Designing an antibody Fv against a BrnT family toxin

The binder covers a patch of strands and adjoining loops, edged by a helix, on a BrnT family toxin from Betaproteobacteria. This surface mixes greasy side chains with positively charged ones. Every structure and every effect on binding described here is computed, not measured.

Target sequence, possibly one domain of the protein: MAAALEWDSAVIWPDTRRQYGEPRMAAIGYIGLRLYYVVFVDRAESRRVISLRKANQREVKRYAEA

Starting Fv: VH: QVQLQQSGAELVRPGTSVKVSCKASGYTFTSYFMQWIKQRPGQGLEWIGVIFPGYGLTDYNANFKGKATLTADKSSSIVYMQLSSLTSDDSAVYFCARDPDLDDGFMEYWGQGTTLTVSS VL: DVVMTQTPLSLPVSLGDQASISCSSSQSLLVRKGETALHWYLQKPGQSPKLLIYKLSNRASGVPDRFSGSGSGTYFTLKISRVEAEDLGVYFCSQDSPSPETFGGGTKLEIK

This is the structural model for those sequences.
Amino acid sequence: MAAALEWDSAVIWPDTRRQYGEPRMAAIGYIGLRLYYVVFVDRAESRRVISLRKANQREVKRYAEA
Amino acid sequence: QVQLQQSGAELVRPGTSVKVSCKASGYTFTSYFMQWIKQRPGQGLEWIGVIFPGYGLTDYNANFKGKATLTADKSSSIVYMQLSSLTSDDSAVYFCARDPDLDDGFMEYWGQGTTLTVSS
Amino acid sequence: DVVMTQTPLSLPVSLGDQASISCSSSQSLLVRKGETALHWYLQKPGQSPKLLIYKLSNRASGVPDRFSGSGSGTYFTLKISRVEAEDLGVYFCSQDSPSPETFGGGTKLEIK
């Protein structure tokens, strides 16, 4: 599922809503024809998705304005 | 053959909880989103939320946060929807529906519906 | 949330008539690669909704070619070239992006 997201064109920023043991990142990016919101953690050789859902109106606008 | 078979009608009292089910067959359960839809007479269709059983990922309509909880049992290919603190406004027919592959969001296959009646 | 508005609420027809149902959205439903996240469902009495048209103009499997969908980014039309008895029921438009998914209020196609 995460491998299907187009990371090269994704809008990515740090997820600072809570203190986490590992730095969490947020992204908006395409899977196929639709924008998704994802929270993830990067580790040495992997990216672990914490949450994934379709983007809402604000997130679509954020992607378009980036 | 894709099939979504829902649990039977429920008659319950206000203030209780109910758990309805949607059993999936004919496809890889963990690879598709499953949506839940509410239909009250005269009020049309309302999206409750969605679950991706492969990762247990959920998203909910704000109107149903705290009301509805979606879970999945991968071993049985069943999605459950729990509705809590029931009121008469929860009386409706509830549908599960499956999306196509990940890049689309139309509801390609529908369960037969579960009628919930909340009465005192 | 994207508001989907259907007109008319009720559409009385005679069998063999052409029928036209309108749906509008409070924002553009254009998605990537020229696709439109607008779908149509038919719900016959006592049944679940059934997918009729997906992504603006694509007929679902088994849907006769008398059904056609068209439109722009915010205004959409479902047409039935010659209404048959099996077409009667309630038609819903829907959008699937952005979240939450939303539906029009429905249009009841019924005999005059």

Numbering runs sequentially along each chain rather than following an antibody scheme. Binder residues are marked VH or VL, and unmarked residues belong to the target. Each design is made from, and compared with, the template, meaning the best design so far.

1. Q: What happens with VL V31->L in CDR-L1 and VL E101->D in CDR-L3?

A: The pair is predicted to boost binding and becomes the template. The valine only grazes L33 and R34, whereas the longer leucine rests against both, and VL S97 now meets R34 too. The shorter acid keeps the salt bridge to K54. Snugger packing is a plausible cause, though neither mutation is tested alone.

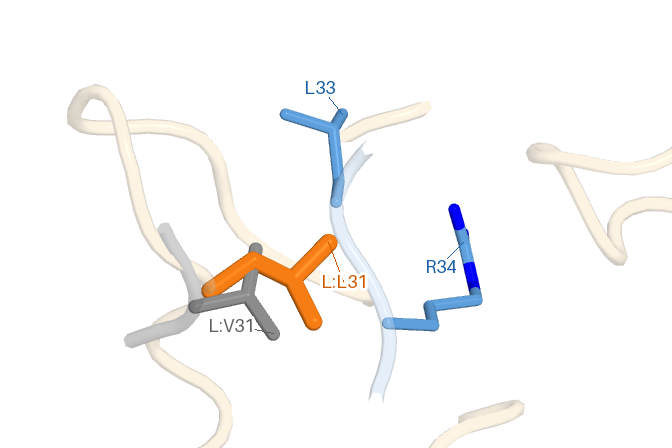
VL V31->L beside L33 and R34, with the old side chain gray, the new one orange and target residues blue. The close-ups each come from a single predicted structure, whose polar contacts are dashed; only those that persist from model to model count as bonds in the text.

2. Q: How does VH Y55->D, in CDR-H2, fare?

A: The modelled interaction is about as strong as before, so the template stays. The tyrosine lies against M1, while the aspartate finds no lasting partner, and VH D103 loses touch with G32. These contacts seem to count for little in this template.

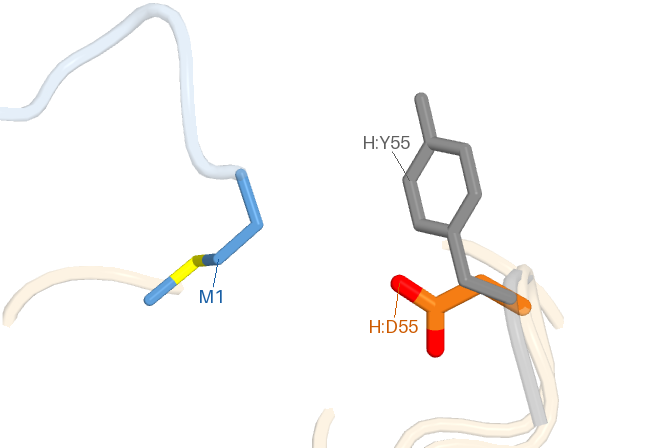
VH Y55->D, shown with M1.

3. Q: What follows from VH G56->D in CDR-H2 together with VL S97->Q in CDR-L3?

A: Predicted binding hardly changes, and neither mutation is kept. VH position 56 makes no steady target contact with either residue. The glutamine retains the serine's contact with R34 and reaches far enough to hydrogen-bond to the L35 backbone, while VH F33 gains contact with Y36. The added contacts bring no net benefit.

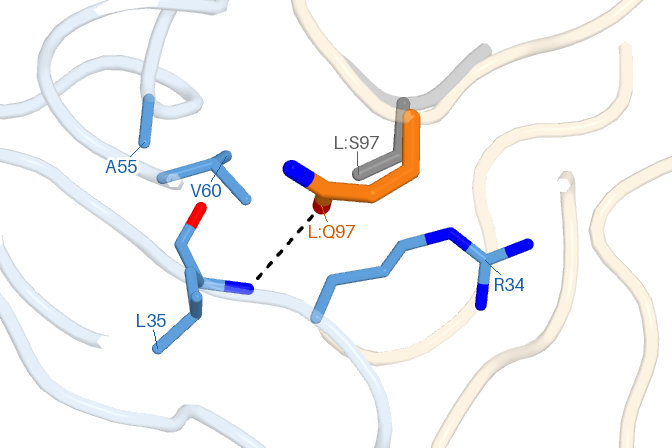
VL S97->Q among R34, L35, A55 and V60.

4. Q: What is the effect of combining VH Y55->V, VL L31->F and VL D101->I?

A: The combination is predicted to destabilize the complex severely and is dropped. The model cannot place the binder reliably, so the new contacts are unknown. The mutations remove the ring beside M1, put a bulkier group where leucine fits against L33 and R34, and take away an acid paired with K54. The blame cannot be assigned to any one of them.

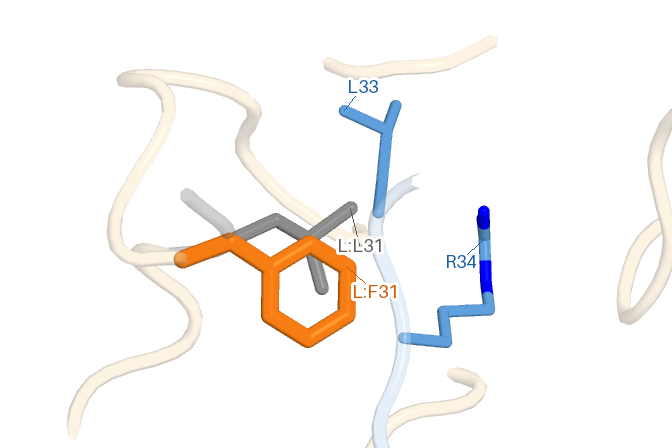
VL L31->F near L33 and R34, with the variant laid onto the earlier design's pose.

5. Q: What does VL D101->P do by itself?

A: It leaves predicted binding roughly level, and the aspartate stays. Proline gives up the salt bridge to K54 and has no steady target contact, but VL D96 now pairs with that lysine. A nearby acid may be able to stand in for the lost one.

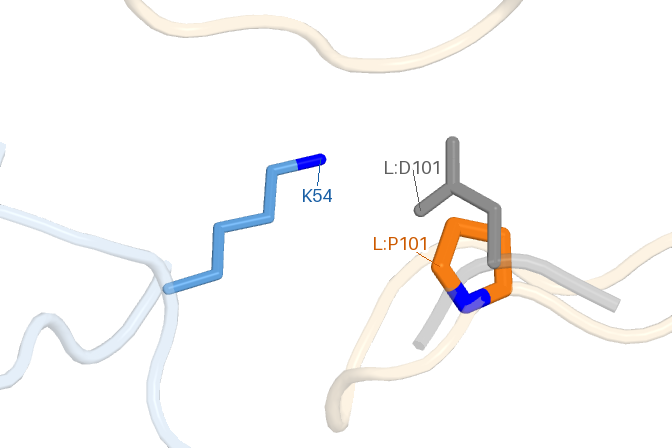
VL D101->P, shown with K54.

6. Q: How does CDR-H3 respond to VH D103->K, VH D104->E and VH G105->P?

A: The modelled interaction gets stronger, and all three mutations enter the template. The lysine keeps the backbone hydrogen bond to R34, though not the contact with G32, and the glutamate preserves the R34 salt bridge. Proline sits against R34 and K54, which glycine only brushes, and may also stiffen the loop. The gain belongs to the set, and comes despite VH L102 losing its backbone hydrogen bond to Y36.

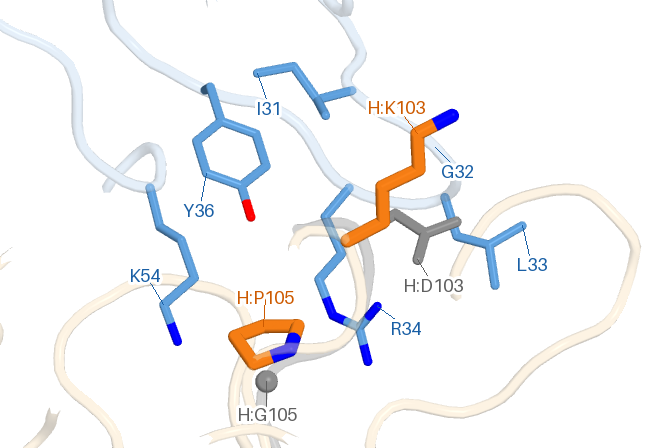
VH D103->K and VH G105->P with I31, G32, L33, R34, Y36 and K54.

7. Q: What comes of VH L57->N in CDR-H2 with VL A37->G in CDR-L1?

A: Together they are predicted to stabilize the complex, and both are carried forward. Leucine simply leans on S51, whereas asparagine also hydrogen-bonds to it and to the L52 backbone, so an amide seems well suited to this strand. The glycine comes just within reach of R34, where alanine has no steady contact. VH F33 settles against Y36, L52 and R53, while VH Y55 leaves M1 and VL D1 and VL Q27 lose some contact with Q57. The share of each mutation is unknown.

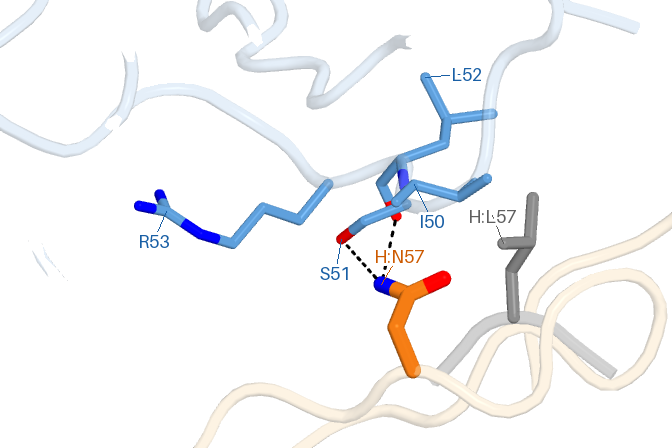
VH L57->N alongside I50, S51, L52 and R53.

8. Q: What is the result of VL D96->S, in CDR-L3?

A: This mutation is predicted to diminish binding and is not kept. The aspartate forms a salt bridge with R34 and a backbone hydrogen bond to K54. Serine hydrogen-bonds to R34 but offers no charge. VH D99 picks up a salt bridge to the arginine, yet VH K103 and VH E104 lose their bonds to it, and VH N57 loses its bond to S51. The aspartate probably helps organize the network around R34.

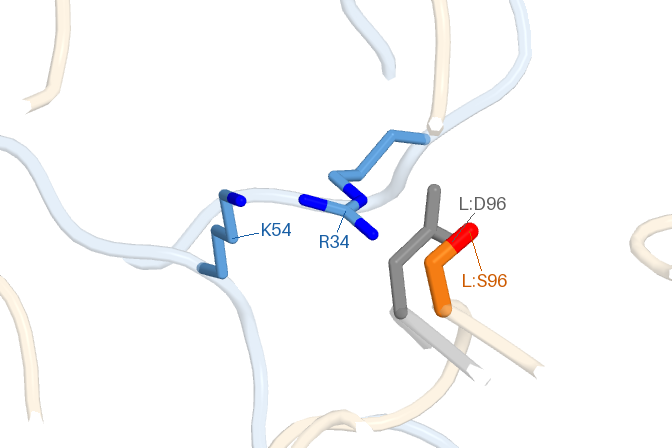
VL D96->S with R34 and K54.

9. Q: How do VH D101->S in CDR-H3 and VL S97->Q perform together?

A: The modelled interaction gets much weaker, leaving the template as it is. The glutamine again touches R34 and hydrogen-bonds to the L35 backbone, and neither residue at VH position 101 steadily contacts the target. However, the bonds from VH K103 and VH E104 to R34 and from VH N57 to S51 disappear. The aspartate may support the loop's shape, or the glutamine, tolerated in design 3, may suit this newer template less well.

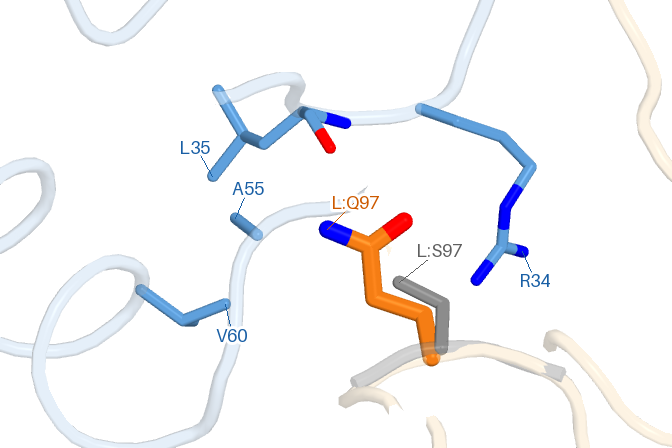
VL S97->Q with R34, L35, A55 and V60.

10. Q: What happens when CDR-H3 receives VH L102->I?

A: Predicted binding gets a boost, and this design is the new template. In this setting both residues touch M1 and make a backbone hydrogen bond to Y36. Isoleucine gives up contact with L52, while neighbouring VH K103 gains contact with I31. The contacts alone hardly explain the gain, but branching close to the backbone may favor a helpful loop shape.

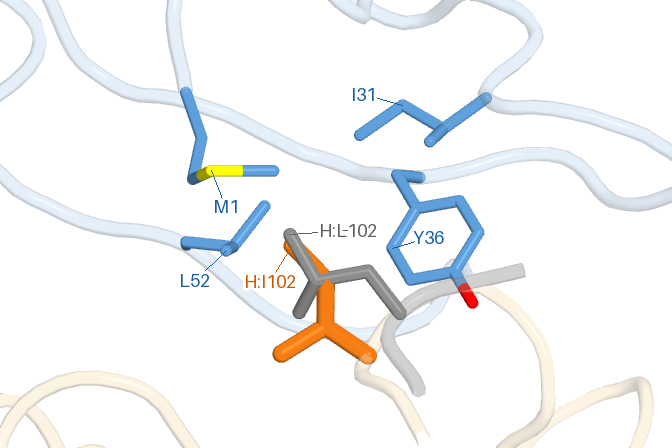
VH L102->I among M1, I31, Y36 and L52.

11. Q: What does VL S99->D, in CDR-L3, do to the complex?

A: It is predicted to destabilize the complex greatly, so the serine stays. The aspartate gains a salt bridge with K54 but loses the serine's backbone-to-backbone hydrogen bond with A55. VL D96 and VL S97 no longer pack against R34, and VL Q27 loses its hydrogen bond to Q57. The new charge pair seems to come at the cost of how the loop is seated.

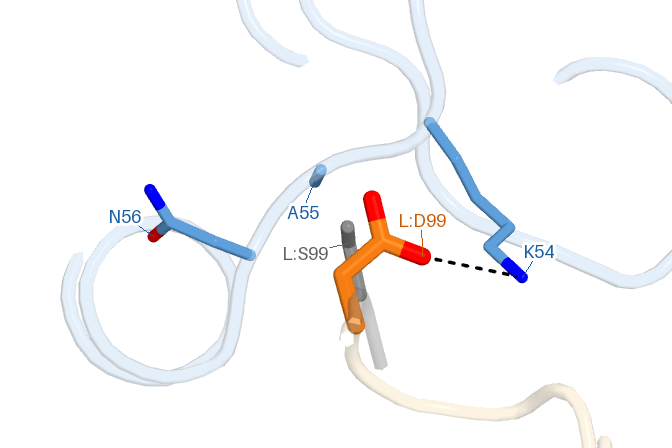
VL S99->D next to K54, A55 and N56.

12. Q: How does the reversal VH I102->L fare alongside VL L31->I?

A: Binding is predicted to diminish, and both mutations are discarded. The VH leucine touches I31, Y36 and L52 as well as M1, but the VL isoleucine holds only L33 and loses R34. VH K103 moves from I31 toward G32 and L33, and both it and VH E104 lose their bonds to R34. The result agrees with design 10, although the VL mutation may contribute too.

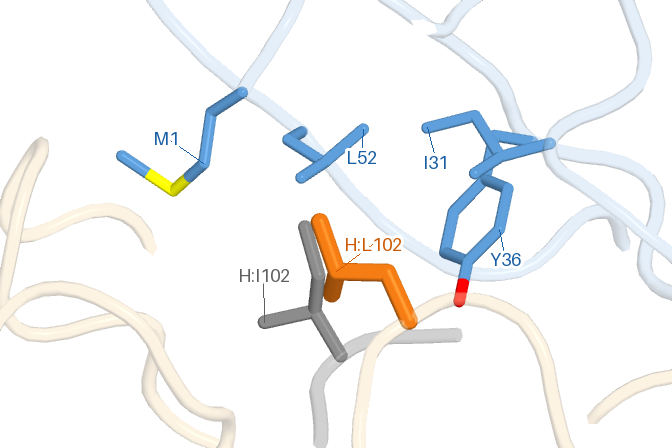
VH I102->L with M1, I31, Y36 and L52.

13. Q: What is the outcome of VH Y55->H?

A: The modelled interaction weakens sharply, and the tyrosine is retained. In this template it lies along V49, I50, S51 and L52, whereas the smaller, more polar histidine makes no steady contact. The binder shifts, costing the contact of VH F33 with R53 and the hydrogen bonds of VH N57 to S51 and VH I102 to Y36. The tyrosine, dispensable in design 2 when it touches only M1, appears to matter once it covers this strand.

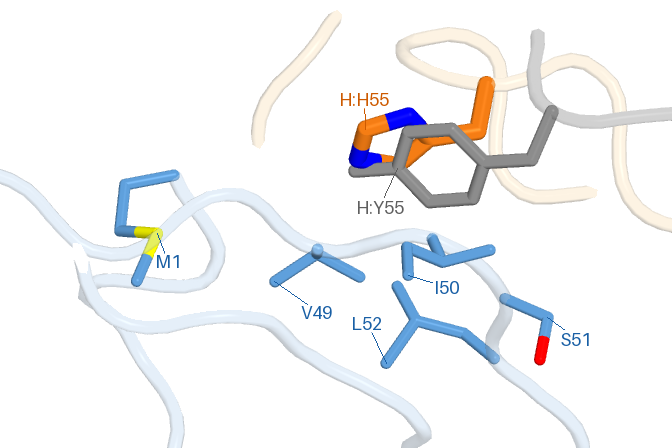
VH Y55->H with M1, V49, I50, S51 and L52.

14. Q: What follows from VH F52->L in CDR-H2 plus the reversal VH K103->D?

A: A large loss of binding is predicted, and the template stands. The leucine still touches L52, as the phenylalanine does. The aspartate keeps the backbone hydrogen bond to R34 but lacks the lysine's long carbon chain and loses I31. VH N57 also loses its hydrogen bond to S51. Either mutation could be responsible.

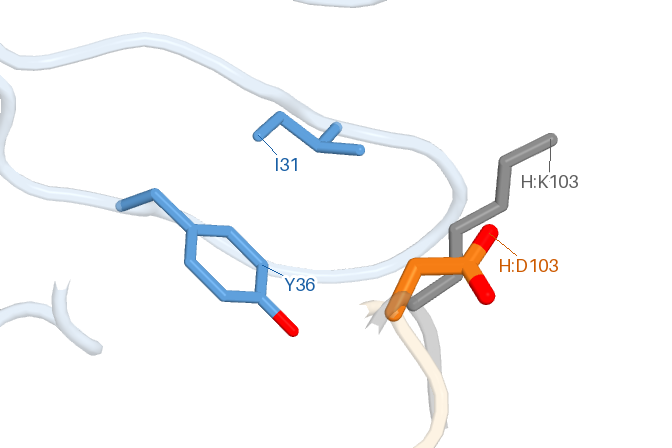
VH K103->D, shown with I31 and Y36.

15. Q: What is the effect of VH F33->K in CDR-H1 with VH E104->I?

A: The pair is predicted to destabilize the complex badly and is set aside. No dependable binding arrangement emerges. In the template, the phenylalanine nestles against Y36, L52 and R53, and the glutamate pairs with R34. Putting a positive charge near R53 and removing a partner of R34 could each do harm, but their effects are not separated.

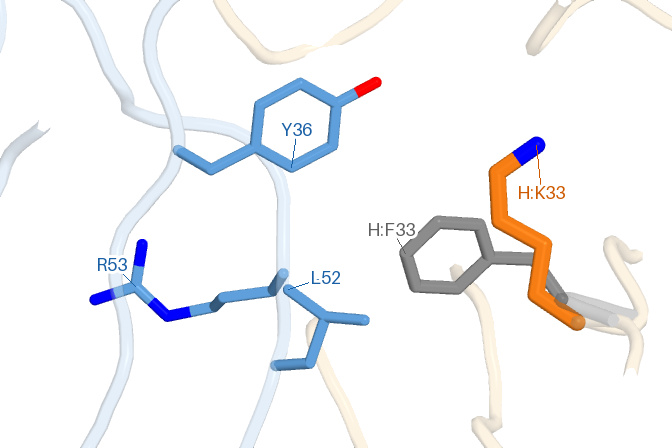
VH F33->K near Y36, L52 and R53, with the variant laid onto the earlier design's pose.

16. Q: How does VH I102->Q fare?

A: The modelled interaction gets weaker, so isoleucine remains. Glutamine keeps the backbone hydrogen bond to Y36 but loses contact with M1. A polar side chain is probably a poor match for the greasy methionine, and since leucine also trails isoleucine here, shape seems to count as well.

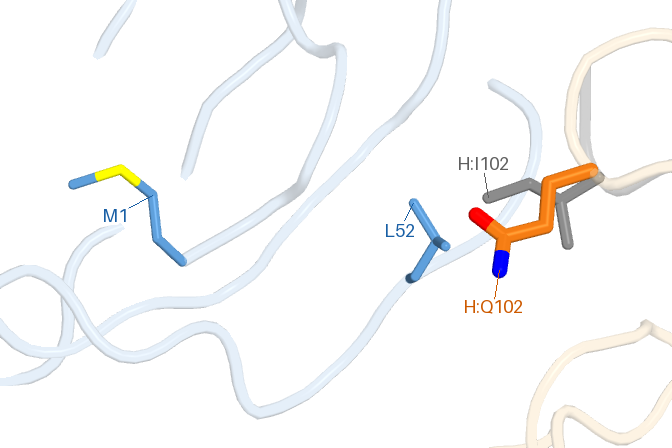
VH I102->Q with M1 and L52.

17. Q: What results from VH F52->L combined with VL Q27->Y in CDR-L1?

A: These mutations are predicted to diminish binding greatly, and neither is kept. The leucine touches M1 instead of L52, and the tyrosine leans on Q57 without the glutamine's hydrogen bond. As in design 14, VH N57 loses its bond to S51. That shared loss suggests the phenylalanine helps position CDR-H2, although it is never changed alone.

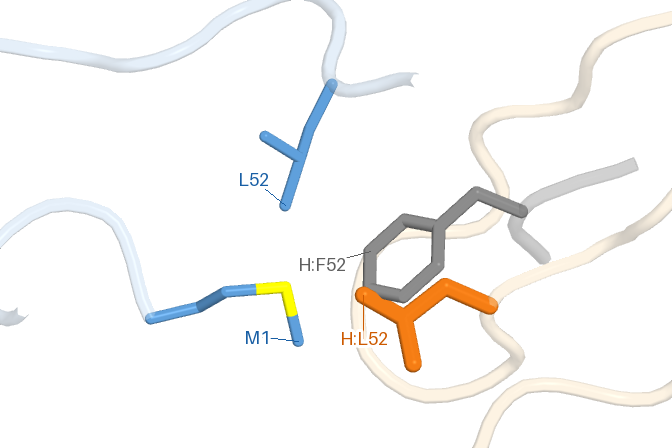
VH F52->L with M1 and L52.

The best overall is design 10, predicted to bind far better than the start, with a confidently modelled interface. It carries VH L57->N, VH L102->I, VH D103->K, VH D104->E, VH G105->P, VL V31->L, VL A37->G and VL E101->D.

Final Fv: VH: QVQLQQSGAELVRPGTSVKVSCKASGYTFTSYFMQWIKQRPGQGLEWIGVIFPGYGNTDYNANFKGKATLTADKSSSIVYMQLSSLTSDDSAVYFCARDPDIKEPFMEYWGQGTTLTVSS VL: DVVMTQTPLSLPVSLGDQASISCSSSQSLLLRKGETGLHWYLQKPGQSPKLLIYKLSNRASGVPDRFSGSGSGTYFTLKISRVEAEDLGVYFCSQDSPSPDTFGGGTKLEIK

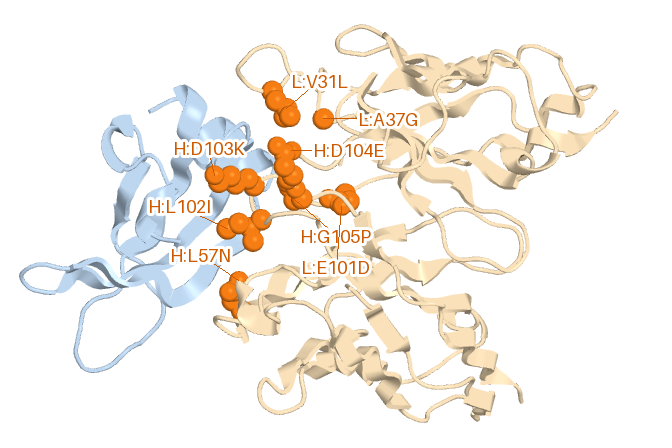
The whole final complex, with the target pale blue, the binder pale orange and the side chains that differ from the start as orange spheres.

What does this target want from a binder? Around R34 and K54, the predictions favor well-placed acids with close packing. VL D96 and VH E104 pair with R34, while VL L31 and VH P105 rest against it. VL D101 pairs with K54 but looks replaceable.

Along the strand from V49 to R53, they favor the rings of VH Y55, VH F52 and VH F33, with the amide of VH N57 supplying hydrogen bonds. Beside M1 they favor isoleucine at VH position 102, followed by VH K103, whose long side chain reaches I31. At the edge, VL S99 and VL Q27 hydrogen-bond to A55 and Q57. Of these preferences, single mutations support VL D96, VL S99, VH Y55 and VH I102, while the rest depend on combined mutations and modelled contacts.

The predictions argue against serine at VL position 96, aspartate at VL position 99, glutamine at VH position 102, and replacing the aromatic residues once they cover the strand. A new salt bridge or extra contact is not expected to help if it unsettles the bonds to R34, S51 or A55.